Designing a minibinder for a Brassica carbohydrate kinase PfkB domain-containing protein

Target sequence: MRGWPEKISDDELEVVRNAGVVLLQRDLPDSFNIQVAKDVKKVGVPVILDVGGMDTPIPNELLDSIDILSPNETELSRLTGMPTETFEQISQAVAKCHNLGVKQVIVKLGSKGSALFIEG

Starting binder: RVYFFPREALDDDDDDDDDILNDFDDLAFILLHYLKYFLGLSADRLAAVASALKSEKKEIRKARDARELQRRLEAFARRYFGLRFVFVSPDSFR

Folding the sequences together gives this model.
Amino acid sequence: MRGWPEKISDDELEVVRNAGVVLLQRDLPDSFNIQVAKDVKKVGVPVILDVGGMDTPIPNELLDSIDILSPNETELSRLTGMPTETFEQISQAVAKCHNLGVKQVIVKLGSKGSALFIEG
Amino acid sequence: RVYFFPREALDDDDDDDDDILNDFDDLAFILLHYLKYFLGLSADRLAAVASALKSEKKEIRKARDARELQRRLEAFARRYFGLRFVFVSPDSFR
Repeated sequence: MRGWPEKISDDELEVVRNAGVVLLQRDLPDSFNIQVAKDVKKVGVPVILDVGGMDTPIPNELLDSIDILSPNETELSRLTGMPTETFEQISQAVAKCHNLGVKQVIVKLGSKGSALFIEG
Repeated sequence: RVYFFPREALDDDDDDDDDILNDFDDLAFILLHYLKYFLGLSADRLAAVASALKSEKKEIRKARDARELQRRLEAFARRYFGLRFVFVSPDSFR
């Protein structure tokens, strides 16, 4: 559990600042992900958050700092409290993510493929 | 607005529901969405990327854990597009 640094070092942060795109996963602490996301946002590096099976709420501070949220159908249902059995239901659940400030959502659809939703 | 990639974009020639292969597809679709939406790659360029990802799929299936999968995808993106796609993990910095 405590194998993660509390703060990213300046050298480590320079690696992510030089990225073209950064993917964060929720197996890292939310506080760590928030620090990284905020810092790379300052230099214009896009940030994708992979939800990764965690069922805890995502802090608004983290949601405000990312560009793309990437849940599967089950994770999307947990995050929104809404059903995700049909594409219409998925679209409605994504609309709730949009209301929380997440403009772009990639929903992983398993055997059907993948869908990117953009608030329009 | 919704942009969809069907499963055949990464064509799985058997019906195995292998966890590592599913993780690869999920990350590969994230890359394809990014290339299309953020970088504006043409349909022809995206088809070439999808074909290259299909070719890598069998080798990536040999990955023993999530970090190896991430490293293979980072290398793929750098090799084929010059894209520094960085997965943030404890091992990324140490």

The structures, and whether each change helps or hurts binding, are computed predictions that no measurement has confirmed.

What happens when the first round makes H33D in the binder's first helix? Predicted binding is weaker, so the starting design remains the reference, the best so far. His33 rests against target Ile106, Ser114, Ala115 and Leu116 and hydrogen-bonds to Ser114. A charged aspartate probably suits this largely nonpolar patch poorly, but the variant cannot be reliably placed on the target.

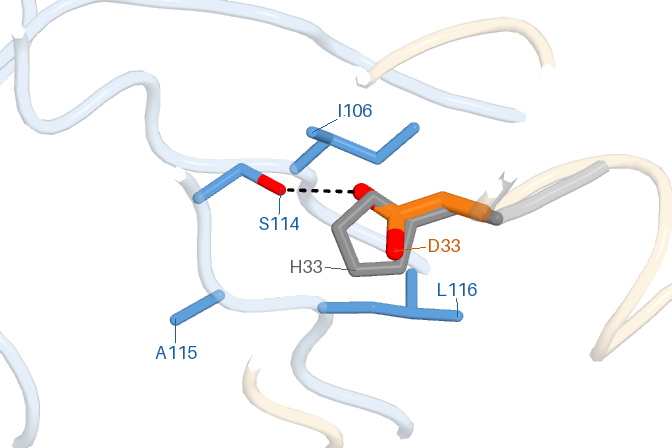
H33D beside target Ile106, Ser114, Ala115 and Leu116, with the old side chain gray, the new one orange and target residues blue. Each close-up shows one of several predicted models, with close polar atoms joined by dashes; the text follows the consensus of the predictions, so the two can differ.

How does F38N, further along that helix, fare? It brings a predicted gain and becomes the reference. Phe38 lies against target Ile68, whereas asparagine hydrogen-bonds to target Gln104. This pairing of amides apparently outweighs losing both the ring contact and binder Tyr34's hydrogen bond to the target Gly20 backbone.

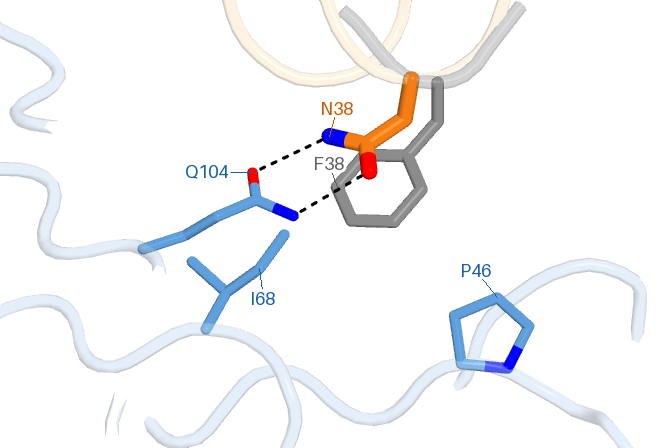
F38N with target Pro46, Ile68 and Gln104.

What do Y37N and L83E do together? The modelled interaction gets weaker, and both are dropped. Tyr37 covers target Gln104, Leu116 and Ile118, but asparagine reaches only Leu116. In a binder loop, Leu83 sits on target Gly20 and Val21, while glutamate merely grazes Ala19. Either loss of nonpolar contact could be responsible.

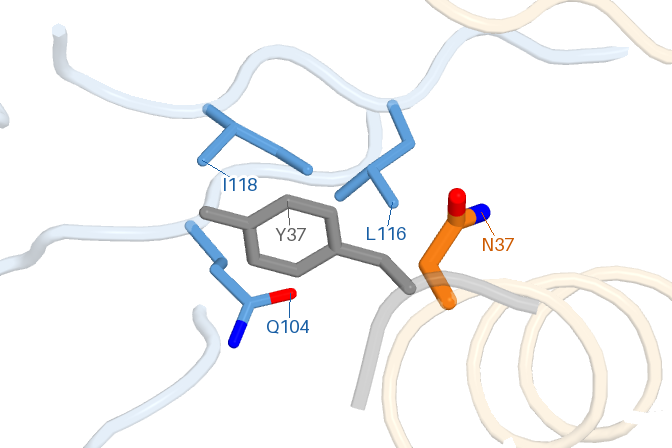
Y37N with target Gln104, Leu116 and Ile118.

What about V88L in the binder's second strand, with P90A just beyond it? Predicted binding is stronger, and this becomes the reference. Leu88 keeps target Leu24, trades Leu28 and Phe32 for Val16 and Val36, and extends backbone pairing from Leu23 to Gln25. Ala90 keeps target Trp4 and forms a backbone hydrogen bond with Asp27. Better strand pairing may explain the gain, though the mutations' shares are unknown.

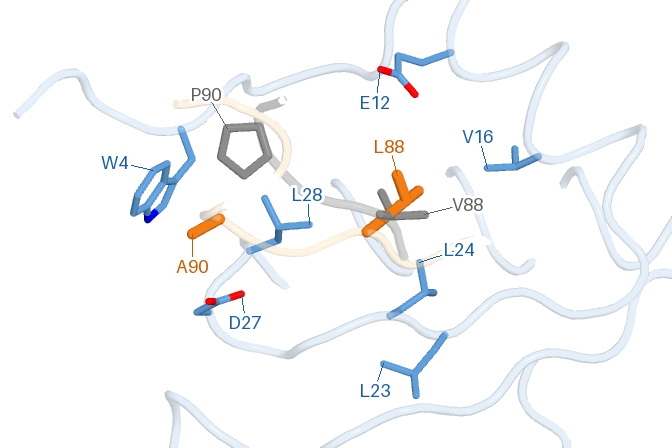
V88L and P90A among target Trp4, Val16, Leu23, Leu24, Asp27 and Leu28.

Does D23Y in the first helix matter? The variant is expected to be a stronger binder and is carried forward. Asp23 has no lasting contact with the target. Tyrosine leans on target Gln25 and hydrogen-bonds to it, suggesting that a long side chain with a polar tip bridges a gap here.

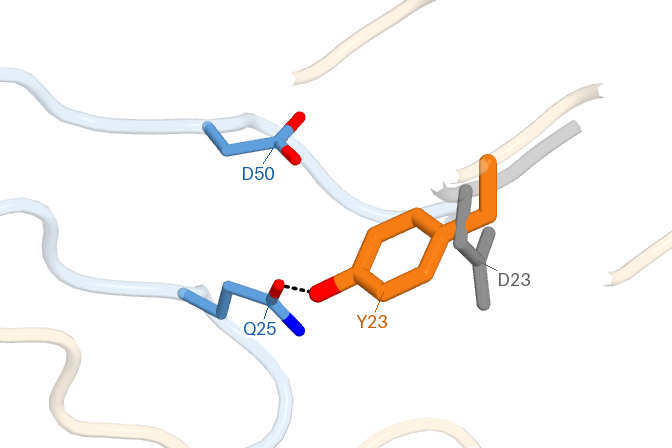
D23Y with target Gln25 and Asp50.

What follows from R84Q and S89M, on either side of the second strand? The result is a predicted loss, and neither stays. Gln84 preserves backbone pairing with target Gly20 and Val21 but lacks arginine's contact and hydrogen bond with Asn18. Methionine touches target Gln25 just as serine does, so the missing Asn18 interaction is a plausible, unisolated cause.

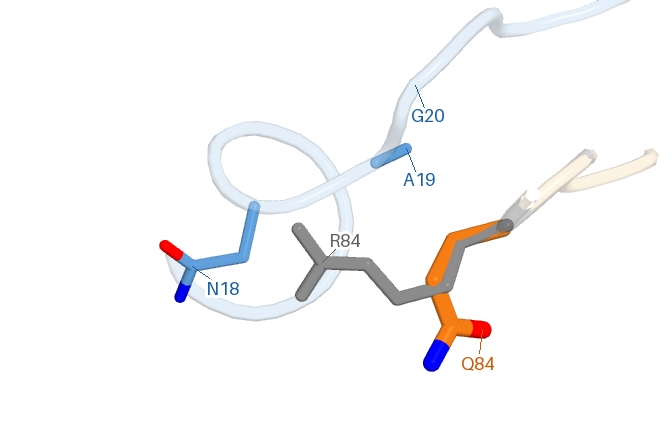
R84Q with target Asn18, Ala19 and Gly20.

How does the first strand respond to Y3I and F5N? Predicted binding is much weaker, and the reference stands. Tyr3 pairs its backbone with target Leu116 and covers Leu116 and Ile118; isoleucine instead meets target Phe87 and Phe117. Asn5 replaces backbone pairing to target Ser114 with hydrogen bonds to the Lys112 and Ser114 backbones. Binder Phe4 and Arg7 lose contacts too, suggesting a displaced strand.

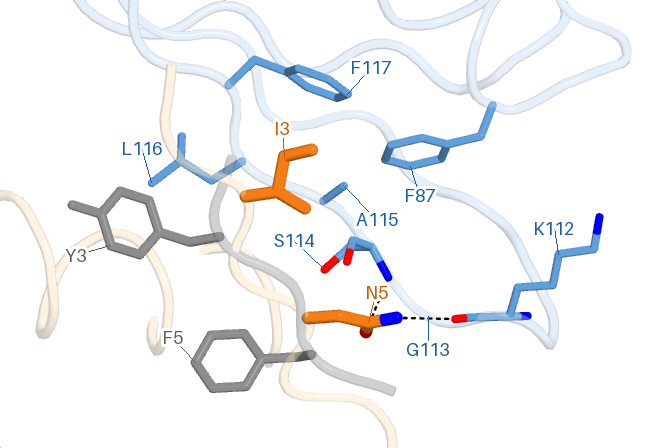
Y3I and F5N with target Phe87 and Lys112 through Phe117.

What does A90I do in the binder's tail? Predicted binding is about the same, so alanine stays. Both residues touch target Trp4 and Asp27 and make the backbone hydrogen bond to Asp27. The extra bulk finds no new partner.

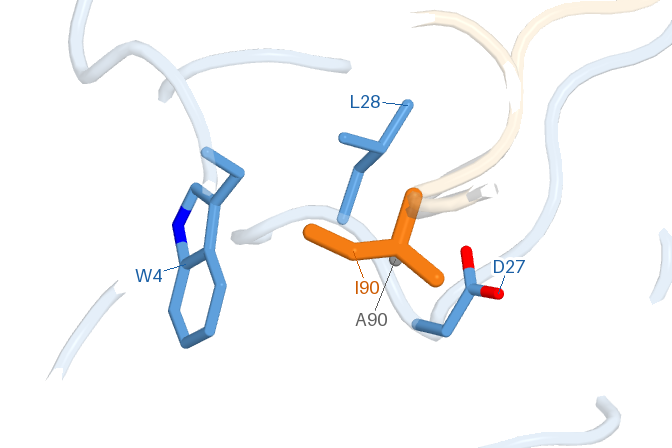
A90I with target Trp4, Asp27 and Leu28.

What comes of combining R1E, Y3R and D26F? There is a large predicted loss, and all are discarded. Positions 1 and 3 still pair with the target backbone, but Arg3 lacks tyrosine's side-chain contact with target Leu116 and Ile118. Helix residue Phe26 adds target Asp50 to its contact with Lys108, yet removes a negative charge near that lysine. Either change may hurt.

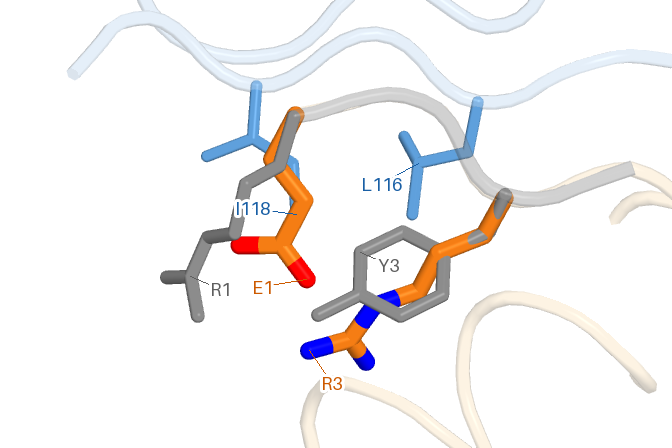
Y3R and R1E with target Leu116 and Ile118.

And the loop mutations R7A and S89N? The modelled interaction holds roughly level, and the reference is kept. Arg7 hydrogen-bonds to the target Gly110 and Lys112 backbones and touches Ser111, while alanine only brushes that loop. Asn89 adds a hydrogen bond to target Gln25, though binder Leu88 loses its own. These effects may cancel, or each may be small.

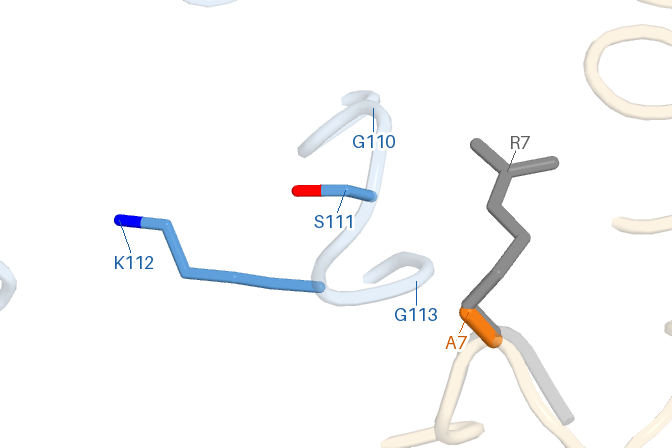
R7A with target Gly110, Ser111, Lys112 and Gly113.

How do Y37Q and L83S compare with the reference? The variant is expected to be a much weaker binder and is set aside. Gln37 retains only target Leu116, and Ser83 loses steady contact altogether. As with Y37N and L83E, polar replacements uncover nonpolar target surface, but the two positions again change together.

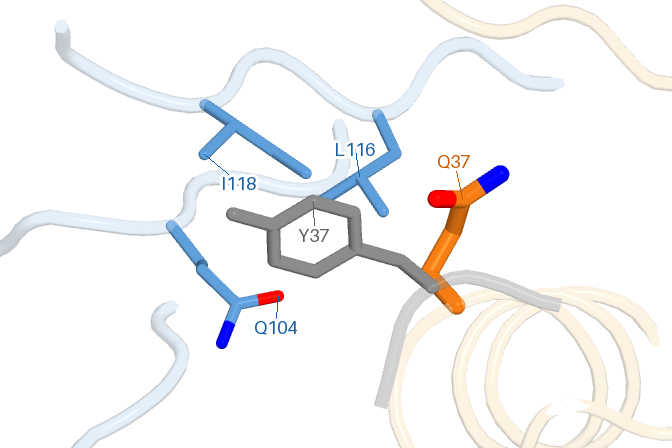
Y37Q with target Gln104, Leu116 and Ile118.

What is the effect of F87I in the second strand and F93Y in the tail? The modelled interaction gets stronger, making this the reference. Ile87 sits on target Leu23 as phenylalanine does. Tyr93 gives up target Trp4, keeps Pro5, Leu28 and Phe32, and hydrogen-bonds to its neighbour Glu12. The hydroxyl may help, although that bond does not persist in the later reference.

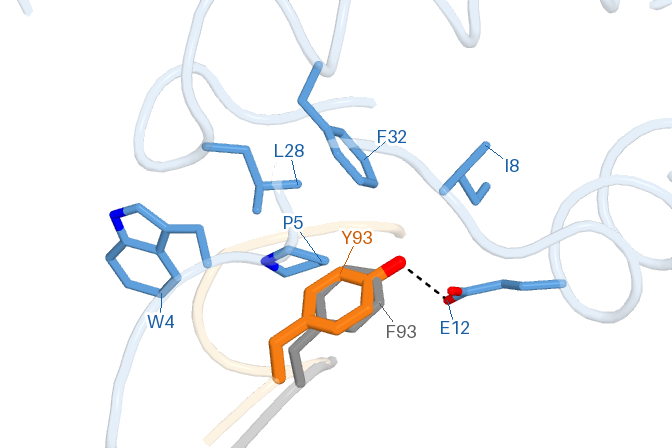
F93Y with target Trp4, Pro5, Ile8, Glu12, Leu28 and Phe32.

Where do L27F, L83V and S89T lead? Predicted binding is weaker, so none is adopted. Helix residue Phe27 meets target Leu23 more fully than leucine does, and Thr89 keeps target Gln25. However, Val83 loses target Gly20 and scarcely reaches Val21, while binder Tyr23 stops leaning on Gln25. Shortening position 83 or crowding the helix could account for the loss.

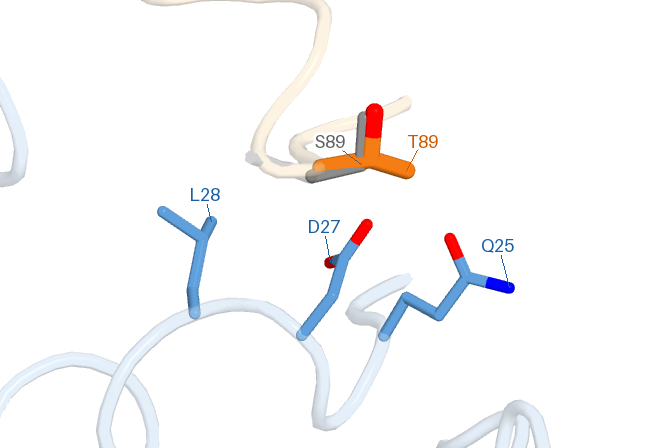
S89T with target Gln25, Asp27 and Leu28.

What if a round makes R84A and L88A? Predicted binding is far weaker, and the reference is unchanged. In the reference, these residues flank the stretch paired with the target's strand, with Arg84 on target Ala19 and Leu88 on Leu24 and Val36. Trimming both probably removes needed support, but no dependable bound arrangement emerges to show how.

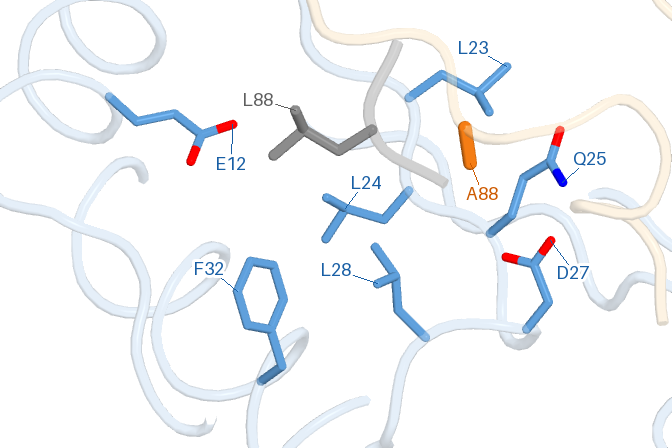
L88A, laid onto the earlier design's pose, with target Glu12, Leu23, Leu24, Gln25, Asp27, Leu28 and Phe32.

Does S55E in the binder's second helix make a difference? Predicted binding is essentially unchanged, and serine stays. Neither residue keeps contact with the target, so the added charge has no evident partner there.

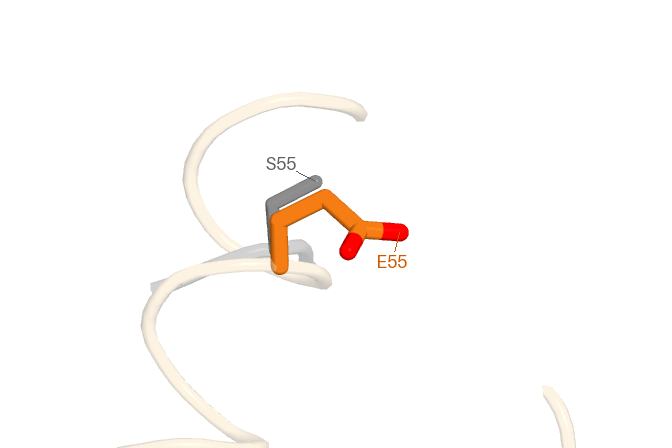
S55E, with no target residue close enough to be drawn.

How do R1G, F5I and L69V perform? They give a predicted gain and form the new reference. Positions 1 and 5 keep their backbone bonds to target Ile118 and Ser114, while position 69, in the third helix, stays off the interface. Elsewhere, binder Arg7, Leu27 and Leu88 settle against target Lys112, Leu23 and Val16, respectively. The mutated residues' own contacts do not explain the gain.

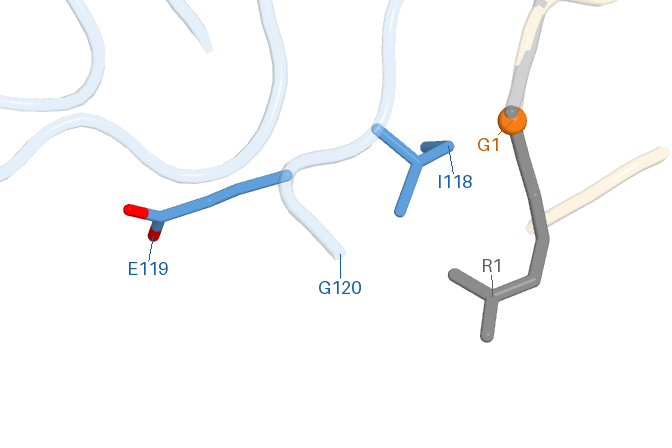
R1G with target Ile118, Glu119 and Gly120.

What does F29L change in the first helix? The modelled interaction stays about even, and Phe29 is retained. Leucine covers target Gly113 and Ser114 as the ring does, suggesting that this spot does not require an aromatic residue.

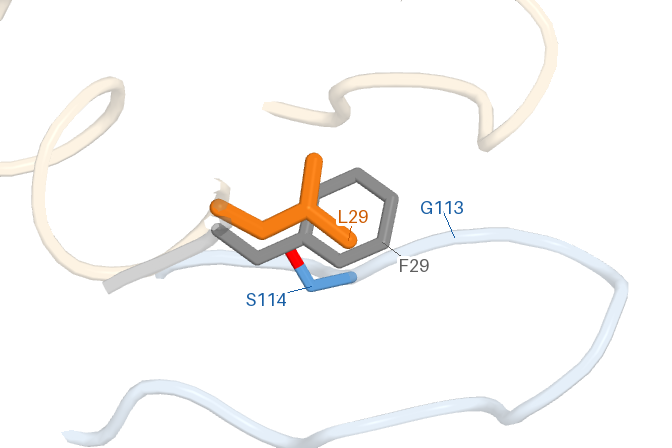
F29L with target Gly113 and Ser114.

What about I5F, together with E8S and D13P? There is no clear predicted change, so the reference holds. Phe5 makes the same backbone bond to target Ser114, and loop positions 8 and 13 have no steady target contact before or after. This hints that F5I is not the main source of the earlier gain.

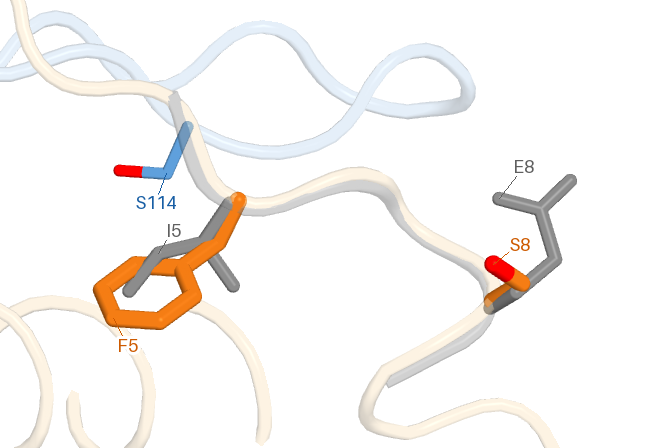
I5F and E8S with target Ser114.

How does a round with L10V, D13P and Y34F turn out? The variant is expected to bind about as well and is not carried forward. Both loop positions remain off the interface. Phe34 keeps target Val21 and exchanges Ile68 for Pro46, so the tyrosine hydroxyl seems dispensable in this design.

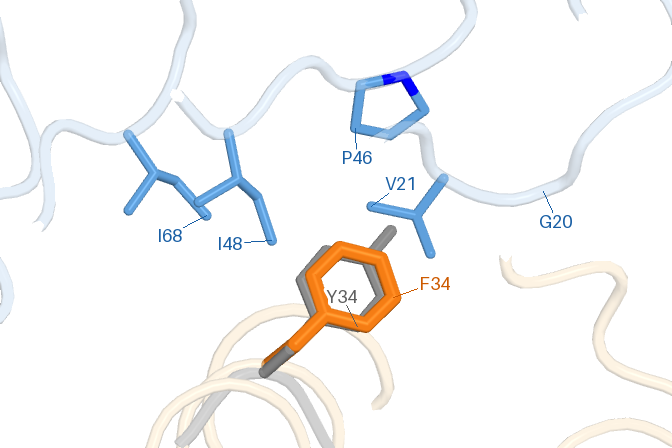
Y34F with target Gly20, Val21, Pro46, Ile48 and Ile68.

The best design overall carries R1G, F5I, D23Y, F38N, L69V, F87I, V88L, P90A and F93Y. Its predicted binding is far stronger than the starting binder's, and its interface is modelled with confidence.

Final binder: GVYFIPREALDDDDDDDDDILNYFDDLAFILLHYLKYNLGLSADRLAAVASALKSEKKEIRKARDAREVQRRLEAFARRYFGLRFVILSADSYR

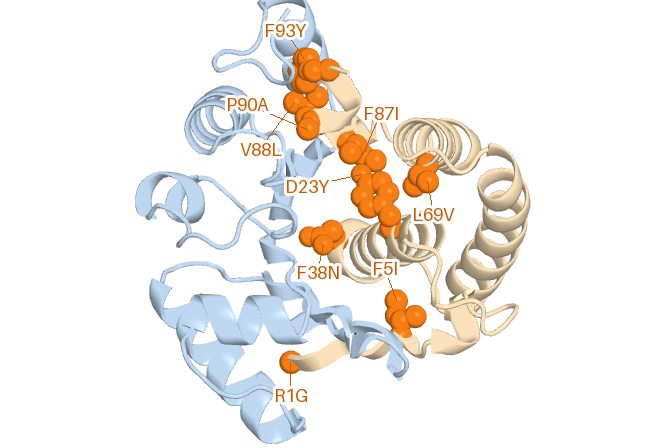
The whole final complex, with the target pale blue, the binder pale orange and side chains that differ from the start as orange spheres.

For this target, the predictions favor two binder strands paired with the target's backbone, one along Ser114 to Ile118 and the other along Gly20 to Gln25, with a helix covering the nonpolar surface between them. They favor His33 at target Ser114, aromatic Tyr3 and Tyr37 over target Leu116 and Ile118, and leucines at binder positions 83 and 88, with Arg84 reaching target Asn18. Apart from His33, this evidence comes from combined mutations.

Polar groups are favored where they find a partner, most clearly binder Tyr23 with target Gln25 and binder Asn38 with target Gln104. In the tail, Ala90 and Tyr93 belong to favored combinations. Position 29 accepts leucine or phenylalanine, position 34 either tyrosine or phenylalanine, and position 90 extra bulk. The predictions argue against aspartate at 33, replacing Tyr3, shorter or polar substitutes at 37 and 83, and trimming 84 and 88 together.